Side-chain preferences of an antibody Fv modelled against dephospho-CoA kinase

The surface covered by the binder lies mainly in the C-terminal part of a Bacteroidota dephospho-CoA kinase. It comprises a strand with an accessible backbone edge, aliphatic side chains on the flanking helices, and a rim of charged and polar residues. All structures here are computed, and each outcome reflects a prediction about the interface, not a measurement.

Target sequence: MVKVGLTGGIGSGKTTVSNFLLDYGIPVYNSDSKGKTLMSTNLELKNNIVSIFGERVYDNGILNTNLLSSIVFNDSSKIEQLNNLVHPKVAQDFNQWVGKNNNKPILVKEAAILIESGAYLNMDKIILVVSKKLTRINRVSKRDSTDLESIEKRINHQLTDNEKIKYADYIIENNSSLENLKLEVLKVVNIIKEIN

Starting antibody: VH: EVQLVESGGGLVQPGGSLRLSCAASGYTSDIFEFNWVRQAPGKGLEWVGRIDSEDGETQYSGKFKGRFTISADTSKNTAYLQMNSLRAEDTAVYYCARHVIEDLLTKIVWGQGTLVTVSS VL: DIQMTQSPSSLSASVGDRVTITCRSSQSLDDGGGPSILEWYQQKPGKAPKLLIYKINKLQSGVPSRFSGSGSGTDFTLTISSLQPEDFATYYCFQHRSSSATFGQGTKVEIK

Here is the predicted structure of the unmutated complex.
């Protein structure tokens, strides 16, 4: 079984690649969405978040993403506190998920900050999704993004795609059609299957 | 296939200036980083500096900071090395190198080098 | 700047020999909040360098499997498991973190 990290900057098309992997029968663990879900569903994590950030970050048991974002905005100390609470729970959940999927030849962990957080060290292979800067700007401006994505960008704003390329085993350029992107994803899957 | 071609080398007197160019041809993307590396005759490789095309940031070896300036023109896929106050010890072959993406893989491409000779 | 020191500076070996070249950094390449990128290059006279190994131990496409890399922290090794006549060259380690890059001084490998 090969553990593959999937990453890319905001607007790169990382989530689209993730969806194509799912279409090819490859299980994908989305760290970004699972972290958000765990903040609403894991009692210990919820209690710790409330003790530090206040009960108002939850509305009827559902995380108020916008409010949490505003509290941690440009405050590296508060962002670090949040990450220190969330990351261990995501790691536990990921390990359980790997156990449930141990019969699959390839498992993918999708994370926006895979490299910056150090999570890439636990992966056998790294896929980086990149696209042209203008294309990324257009995608972000049209999208109703979560505030958590904005927080992640601010935390990790120091790494460019050129810096991330140095960590990647495979690089998918998302600069053409969705049809071509899907074919590039299949090519990467086949390469990983052949060497393992 | 991406190719890099250095130009602008030649003979220059001590204290003079010279501007090297590194032009990329073939498939190019907005995501590139140019490195300048030099090698004095009979000596090892020495990193001079780099420019990241995404944000325009430059970095230099401490040995060359202040005398050498790296720039790029992304519309021409070309990087430059401006060398001022040249000394005899700056005599070297100057290479440029760039990471590229080819068939889902990272690859580093080197130019053939251009000779700079600093002599009276 | 991070200094990279290679050992030995030169060596002579016979075809078929196992060759080991070491590279030591002046500070750990694993610390400082940025990942370590350590590469090995081969250079033949009159030619540009050729990448052999990236990310410490990953074999570049098209490079023979007799080349391998290992190491962590400050100590890194390039190994040629069975030296071939075409492996006569000078070998360089290269580190490039986000803020700096440095070559080792090189190791010349001569075939007896």
């Amino acid at each position: 079984m090969v553990k593959v990290g999937l990453t890319g900057g905001i607007g790169s098309g990382k989530t689209t690649v993730s969806n194509f992997l799912l279409d090819y029968g490859i299980p994908v663990y989305n760290s970004d969405s699972k972290g958000k879900t765990l903040m609403s569903t894991n009692l210990e994590l919820k209690n710790n978040i409330v003790s530090i950030f206040g009960e108002r970050v939850y509305d009827n048991g559902i995380l108020n993403t916008n409010l949490l974002s505003s509290i941690v905005f440009n405050d590296s100390s508060k962002i670090e506190q949040l990450n220190n609470l969330v990351h261990p729970k995501v790691a536990q959940d990921f390990n359980q998920w790997v156990g449930k999927n141990n019969n699959k030849p390839i498992l993918v962990k999708e994370a926006a900050i895979l490299i910056e957080s150090g999570a890439y060290l636990n992966m056998d292979k790294i896929i980086l999704v990149v696209s042209k800067k203008l294309t990324r700007i257009n995608r972000v401006s049209k999208r109703d993004s979560t505030d958590l994505e904005s927080i992640e960008k601010r935390i990790n704003h120091q790494l460019t795609d050129n810096e991330k390329i140095k960590y990647a085993d495979y690089i998918i350029e998302n600069n053409s059609s969705l049809e071509n992107l899907k074919l590039e994803v299949l090519k990467v899957v086949n390469i990983i299957k052949e060497i393992n | 296939e991406v190719q890099l071609v250095e130009s602008g080398g030649g003979l220059v007197q001590p204290g003079g200036s010279l501007r090297l160019s590194c032009a990329a041809s073939g498939y190019t993307s907005d995501i590139f980083e140019f490195n300048w590396v030099r090698q004095a005759p009979g000596k090892g490789l020495e990193w001079v500096g780099r420019i990241d095309s995404e944000d325009g940031e430059t970095q230099y070896s401490g040995k060359f900071k202040g005398r050498f300036t790296i720039s790029a023109d992304t519309s021409k896929n070309t990087a430059y090395l401006q060398m001022n106050s040249l000394r005899a010890e700056d005599t070297a072959v100057y290479y440029c190198a760039r990471h590229v993406i080819e068939d889902l893989l990272t690859k580093i491409v080197w130019g053939q080098g251009t000779l700079v000779t600093v002599s009276s | 700047d991070i200094q990279m020191t290679q050992s030995p500076s030169s060596l002579s070996a016979s075809v078929g020999d196992r060759v080991t070249i070491t590279c030591r950094s002046s500070q750990s390449l694993d610390d400082g909040g940025g990942p370590s990128i350590l590469e090995w290059y081969q250079q033949k006279p009159g030619k540009a360098p050729k990448l052999l190994i990236y990310k410490i131990n990953k074999l570049q496409s098209g490079v023979p499997s007799r080349f391998s890399g290992s190491g962590s922290g400050t100590d890194f090794t390039l190994t040629i498991s069975s030296l071939q006549p075409e492996d006569f060259a000078t070998y360089y380690c290269f580190q490039h973190r986000s803020s700096s890059a440095t070559f080792g001084q090189g190791t010349k490998v001569e075939i007896k």

Numbering is sequential along each chain. Binder residues are marked heavy-chain or light-chain, and unmarked residues belong to the target. At the outset, heavy-chain CDR-H3 lies along the strand around Ile171, CDR-H1 and CDR-H2 gather around Asn162, and the light chain covers Lys166 and Tyr167. Each step is compared with the parent sequence, the best design up to that point.

The first step combines heavy-chain Asp52→Trp and Asp103→Leu with light-chain Ile37→Val, and the variant ranks far lower. In the parent, heavy-chain Asp52 hydrogen-bonds to Thr160 and Asn162, heavy-chain Asp103 forms a salt bridge with Lys187, and light-chain Ile37 rests against Tyr167. The variant cannot be placed reliably on the target. Replacing carboxylates with hydrophobic groups at polar sites is a plausible cause, although no single change can be blamed.

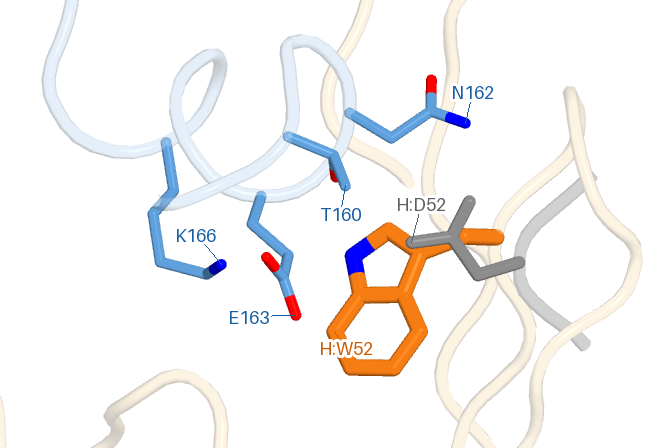
Heavy-chain Asp52→Trp near Thr160, Asn162, Glu163 and Lys166, with the old side chain gray, the new one orange and target residues blue. Each close-up shows one of several predicted models, with close polar atoms joined by dashes; the text goes by what most predictions agree on, which may be fewer bonds.

In the second step, heavy-chain Arg50→Val leaves the ranking about the same. The arginine places a positive charge near Lys166, whereas valine makes no consistent contact. Heavy-chain His99 now meets Lys166, and light-chain Ser36 gains a backbone hydrogen bond to Tyr120. Removing the apparent repulsion brings no clear benefit, and the parent is retained.

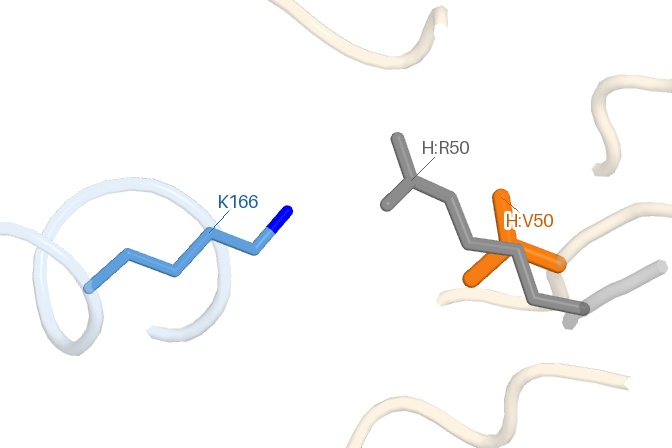
Heavy-chain Arg50→Val beside Lys166.

With heavy-chain Thr106→Pro, the third step yields a design that is predicted to bind better. Threonine lies against Ile165 and Ile171; proline keeps the Ile171 contact, while heavy-chain His99 gains one with Lys166. These contacts do not obviously explain the gain. Proline restricts the backbone and has no hydroxyl to bury, so it may steady CDR-H3 against this nonpolar patch. This design becomes the parent sequence.

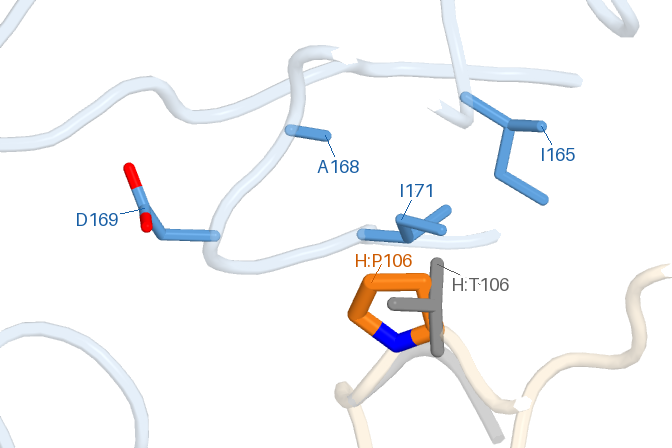
Heavy-chain Thr106→Pro with Ile165, Ala168, Asp169 and Ile171.

The fourth step introduces heavy-chain Asp55→Asn, Ile101→Pro and Leu104→Tyr, which together rank lower. Heavy-chain residue 55 only grazes Thr160 in either form, and the new proline preserves contacts with Ile171 and Glu173. Like the leucine, the tyrosine forms a main-chain hydrogen bond with Ile171 and lies against Lys187 and Val188. It gives up Ile172 but reaches Ile191 and hydrogen-bonds to Glu184. Light-chain Ile37 loses contact with Lys166. The added interactions do not rescue the combination, and the source of the decline is unresolved.

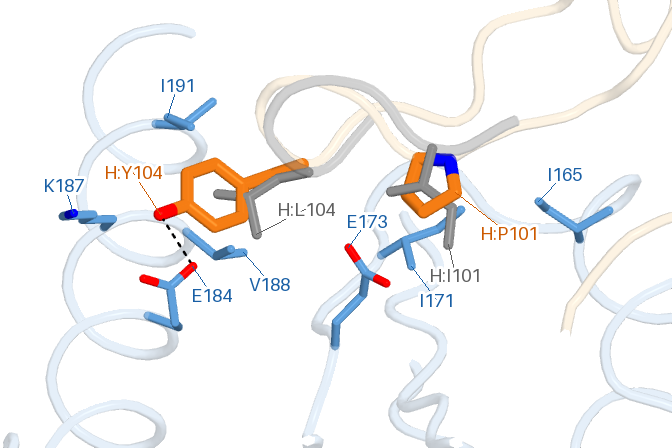
Heavy-chain Leu104→Tyr and Ile101→Pro among Ile171, Glu173, Glu184, Lys187, Val188 and Ile191.

Light-chain Ser98→Arg, the fifth step, makes no appreciable difference to the ranking. Serine scarcely reaches Leu159 and Glu163, whereas the longer arginine lies against both and forms a salt bridge with the glutamate. The pairing is chemically sensible, but competition from water may offset it. The parent is kept.

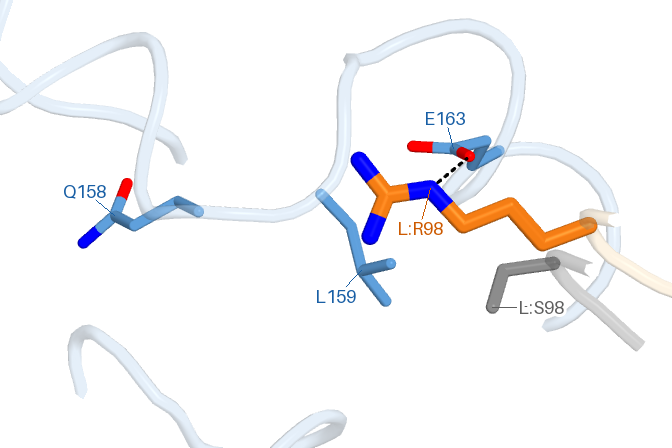
Light-chain Ser98→Arg near Gln158, Leu159 and Glu163.

The sixth step joins heavy-chain Glu54→Asp and Ile101→Leu to light-chain Pro35→Ala, and the result is predicted to bind worse. The shortened acid leaves Thr160 and the Asp161 backbone for the backbone of Lys133, whose side chain pairs with heavy-chain Asp55. The leucine retains Ile171 and Glu173. Light-chain Pro35 contacts Ile115, Tyr120 and Tyr167, but alanine keeps only Tyr120. Heavy-chain Glu33 and His99 also lose their interactions with Lys166, and heavy-chain Asp52 its hydrogen bond to Thr160. These scattered losses may account for the decline, though they cannot be assigned to one change.

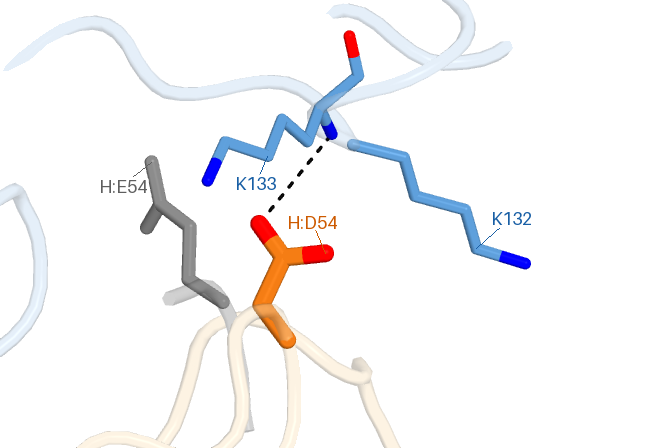
Heavy-chain Glu54→Asp near Lys132 and Lys133, with the old binder laid onto the new pose.

Heavy-chain Phe32→Pro, Glu54→Arg and Pro106→Ser form the seventh step, and the design ranks far lower. No dependable pose emerges, so only the parent's contacts offer clues. Heavy-chain Phe32 makes a backbone hydrogen bond to Asn162, which proline, lacking an amide hydrogen, might disturb. Arginine reverses a charge near Asp161 but also near the basic Lys133 and Arg136, and serine removes the ring that rests on Ile171. Any of these could contribute.

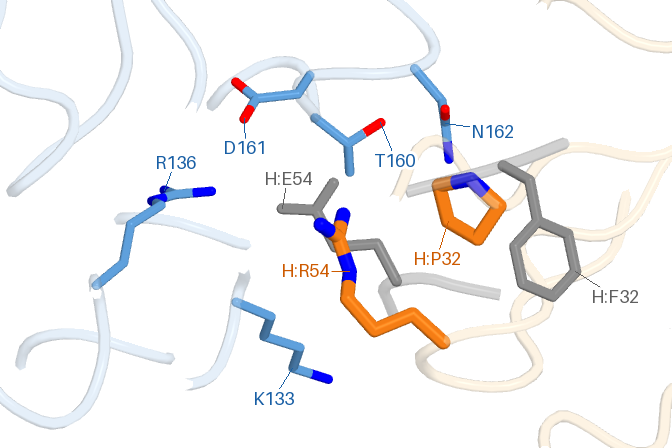
Heavy-chain Glu54→Arg and Phe32→Pro near Lys133, Arg136, Thr160, Asp161 and Asn162, with the variant laid onto the earlier design's pose.

The eighth step combines heavy-chain Ser53→Pro and Leu105→Arg with light-chain Ser98→Arg, and the design ranks higher. Neither serine nor proline at heavy-chain position 53 holds a steady contact. Heavy-chain Arg105 lies against Tyr170 as the leucine does, and light-chain Arg98 again covers Leu159 and pairs with Glu163. The pose shifts: heavy-chain Glu54 hydrogen-bonds to the Lys133 backbone, while heavy-chain Phe32 and Asp52 lose hydrogen bonds to Asn162 and Thr160, respectively. Since the light-chain change is neutral alone, the gain presumably involves the heavy-chain changes or the combination. All three pass into the new parent sequence.

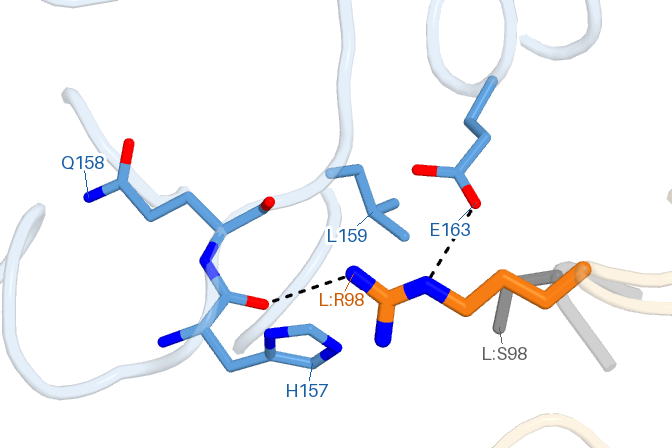
Light-chain Ser98→Arg with His157, Gln158, Leu159 and Glu163.

In the ninth step, heavy-chain Leu104→Val ranks level with the parent, which is retained. Valine no longer reaches Glu184 or Ile191, but it keeps Lys187, Val188 and the main-chain hydrogen bond to Ile171. Heavy-chain Asp103 meanwhile gains a salt bridge with Lys187. The site appears to accept a smaller aliphatic residue while the backbone pairing persists.

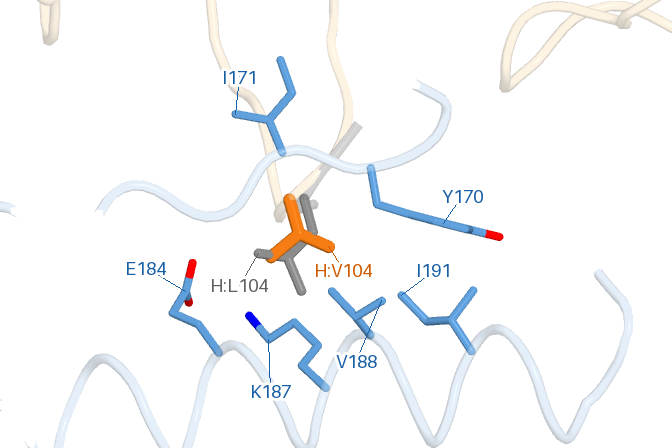
Heavy-chain Leu104→Val among Tyr170, Ile171, Glu184, Lys187, Val188 and Ile191.

The tenth step, heavy-chain Pro106→Phe, gives a variant that is predicted to bind worse. In this parent, proline nestles against Ile165, Ala168, Asp169 and Ile171. Phenylalanine retains only Ile165, and a new contact between heavy-chain His99 and Lys166 does not compensate. Together with the earlier threonine result, this suggests that compact shape and backbone restraint matter more here than hydrophobic bulk.

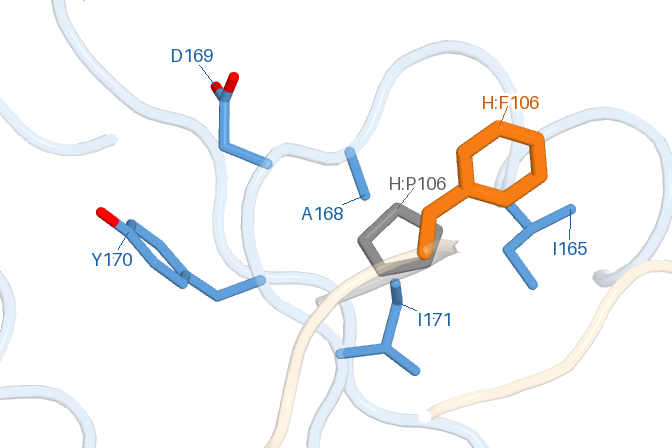
Heavy-chain Pro106→Phe beside Ile165, Ala168, Asp169, Tyr170 and Ile171.

The eleventh step takes heavy-chain Leu104→Val with light-chain Asp30→Ile and Ser36→Gly, and the ranking is essentially unchanged. The valine behaves as before, again accompanied by the salt bridge from heavy-chain Asp103 to Lys187. Light-chain residue 30 has no stable contact in either form. Glycine forfeits the serine's hydrogen bond and packing with Tyr120 and merely brushes Tyr167, so the serine seems dispensable. The parent stays in place.

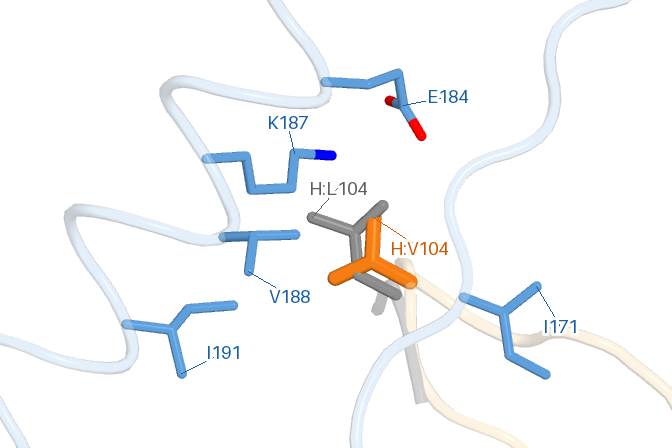
Heavy-chain Leu104→Val with Ile171, Glu184, Lys187, Val188 and Ile191.

Light-chain Ser36→Gly, Ile37→Ser and Arg98→Thr make up the twelfth step, which ranks about the same. Glycine again loses Tyr120, serine only skims Tyr167 where isoleucine rests on it, and threonine touches Glu163 without the salt bridge or the Leu159 contact. Heavy-chain Pro106 also loses Asp169. These light-chain side chains therefore seem to carry little of the interface, although the changes are not adopted.

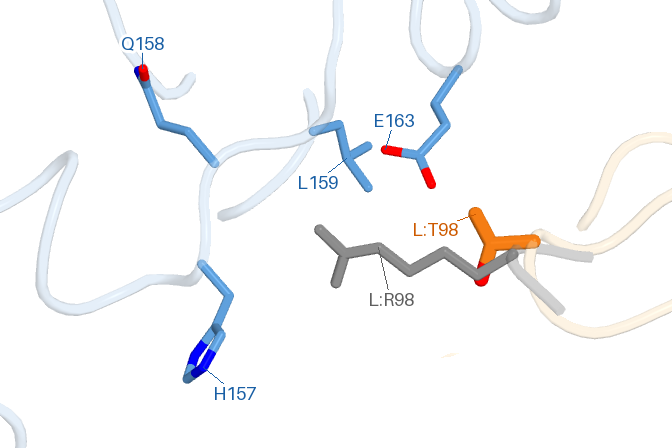
Light-chain Arg98→Thr near His157, Gln158, Leu159 and Glu163.

In the thirteenth step, heavy-chain Glu54→Asp and Leu104→Val with light-chain Asp31→Glu rank neither higher nor lower. Aspartate keeps the hydrogen bond to the Lys133 backbone with less packing, valine again gives up Glu184 and Ile191, and light-chain residue 31 remains without a steady partner. New interactions link heavy-chain Asp103 to Lys187, heavy-chain Arg105 to Ile191 and light-chain Pro35 to Tyr167. Gains and losses may balance, and the parent stands.

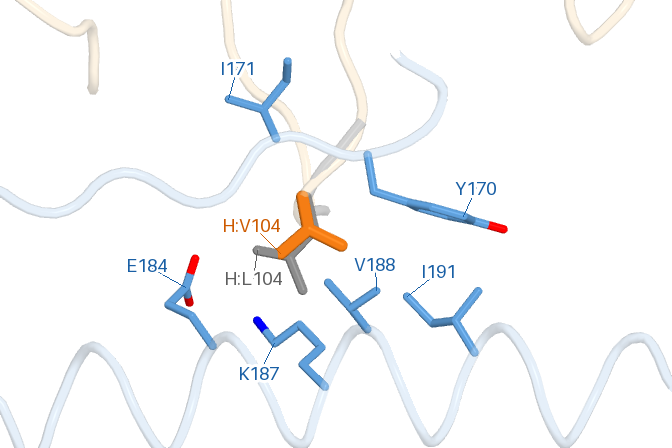
Heavy-chain Leu104→Val beside Tyr170, Ile171, Glu184, Lys187, Val188 and Ile191.

Heavy-chain Glu33→Asp, the fourteenth step, matches the parent in rank and is not taken forward. Both acids make a backbone hydrogen bond to Asn162, but the shorter one trades the Lys166 salt bridge for a further hydrogen bond to that asparagine. Heavy-chain Arg50 is no longer close to Lys166, and heavy-chain Tyr27 loses its hydrogen bond to Glu173. The polar network apparently has comparable alternative arrangements.

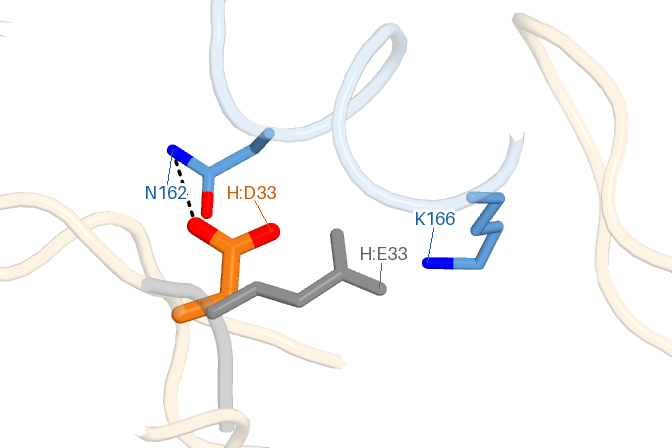
Heavy-chain Glu33→Asp with Asn162 and Lys166.

The fifteenth step, light-chain His96→Asp, produces no clear change in rank. Histidine hydrogen-bonds to Lys166 and lies against it; aspartate keeps the contact and forms a salt bridge. The cost of desolvating the carboxylate may cancel the attraction, and the parent is retained.

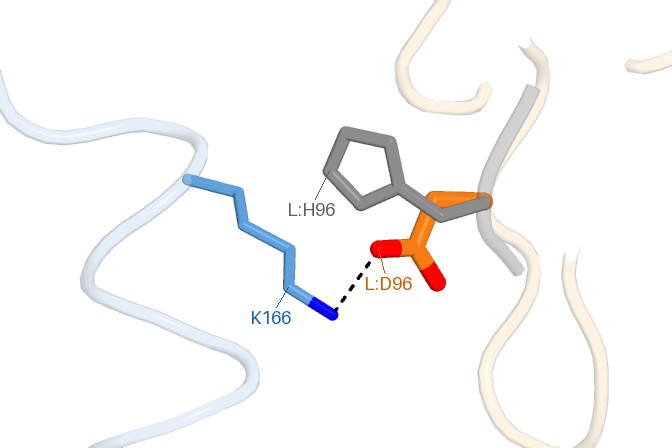
Light-chain His96→Asp beside Lys166.

The best design overall comes from the eighth step and carries heavy-chain Ser53→Pro, Leu105→Arg and Thr106→Pro with light-chain Ser98→Arg. It ranks far higher than the starting antibody, and its interface is predicted with moderate confidence.

Final antibody: VH: EVQLVESGGGLVQPGGSLRLSCAASGYTSDIFEFNWVRQAPGKGLEWVGRIDPEDGETQYSGKFKGRFTISADTSKNTAYLQMNSLRAEDTAVYYCARHVIEDLRPKIVWGQGTLVTVSS VL: DIQMTQSPSSLSASVGDRVTITCRSSQSLDDGGGPSILEWYQQKPGKAPKLLIYKINKLQSGVPSRFSGSGSGTDFTLTISSLQPEDFATYYCFQHRRSSATFGQGTKVEIK

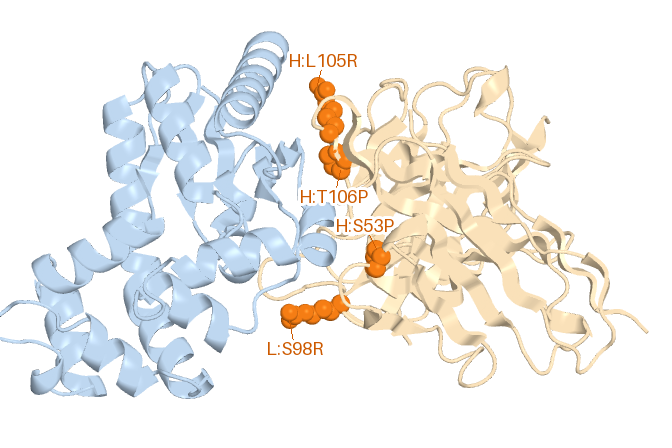
The final complex, with the target pale blue, the binder pale orange and side chains that differ from the start as orange spheres.

The predictions favor a binder whose CDR-H3 lies closely along the strand at Ile171. Heavy-chain position 106 gives the clearest preference, with proline ahead of both threonine and phenylalanine. Heavy-chain position 104 supplies the main-chain pairing and accepts leucine or valine against Lys187 and Val188, while heavy-chain Ile101 covers Ile171 and Glu173. Heavy-chain Arg105, on Tyr170, and Pro53 are supported only as part of a combination. Around Asn162 and Lys133, the better-ranked models keep acidic hydrogen-bonding residues at heavy-chain positions 33, 52 and 54. The light chain, covering Tyr120, Glu163 and Tyr167, is more permissive at positions 36, 37 and 98, and added salt bridges to Glu163 or Lys166 bring no predicted gain by themselves. The predictions disfavor aromatic bulk at heavy-chain position 106 and, less specifically, combinations that replace the CDR-H2 acids with tryptophan or arginine or put proline at heavy-chain position 32 or 101.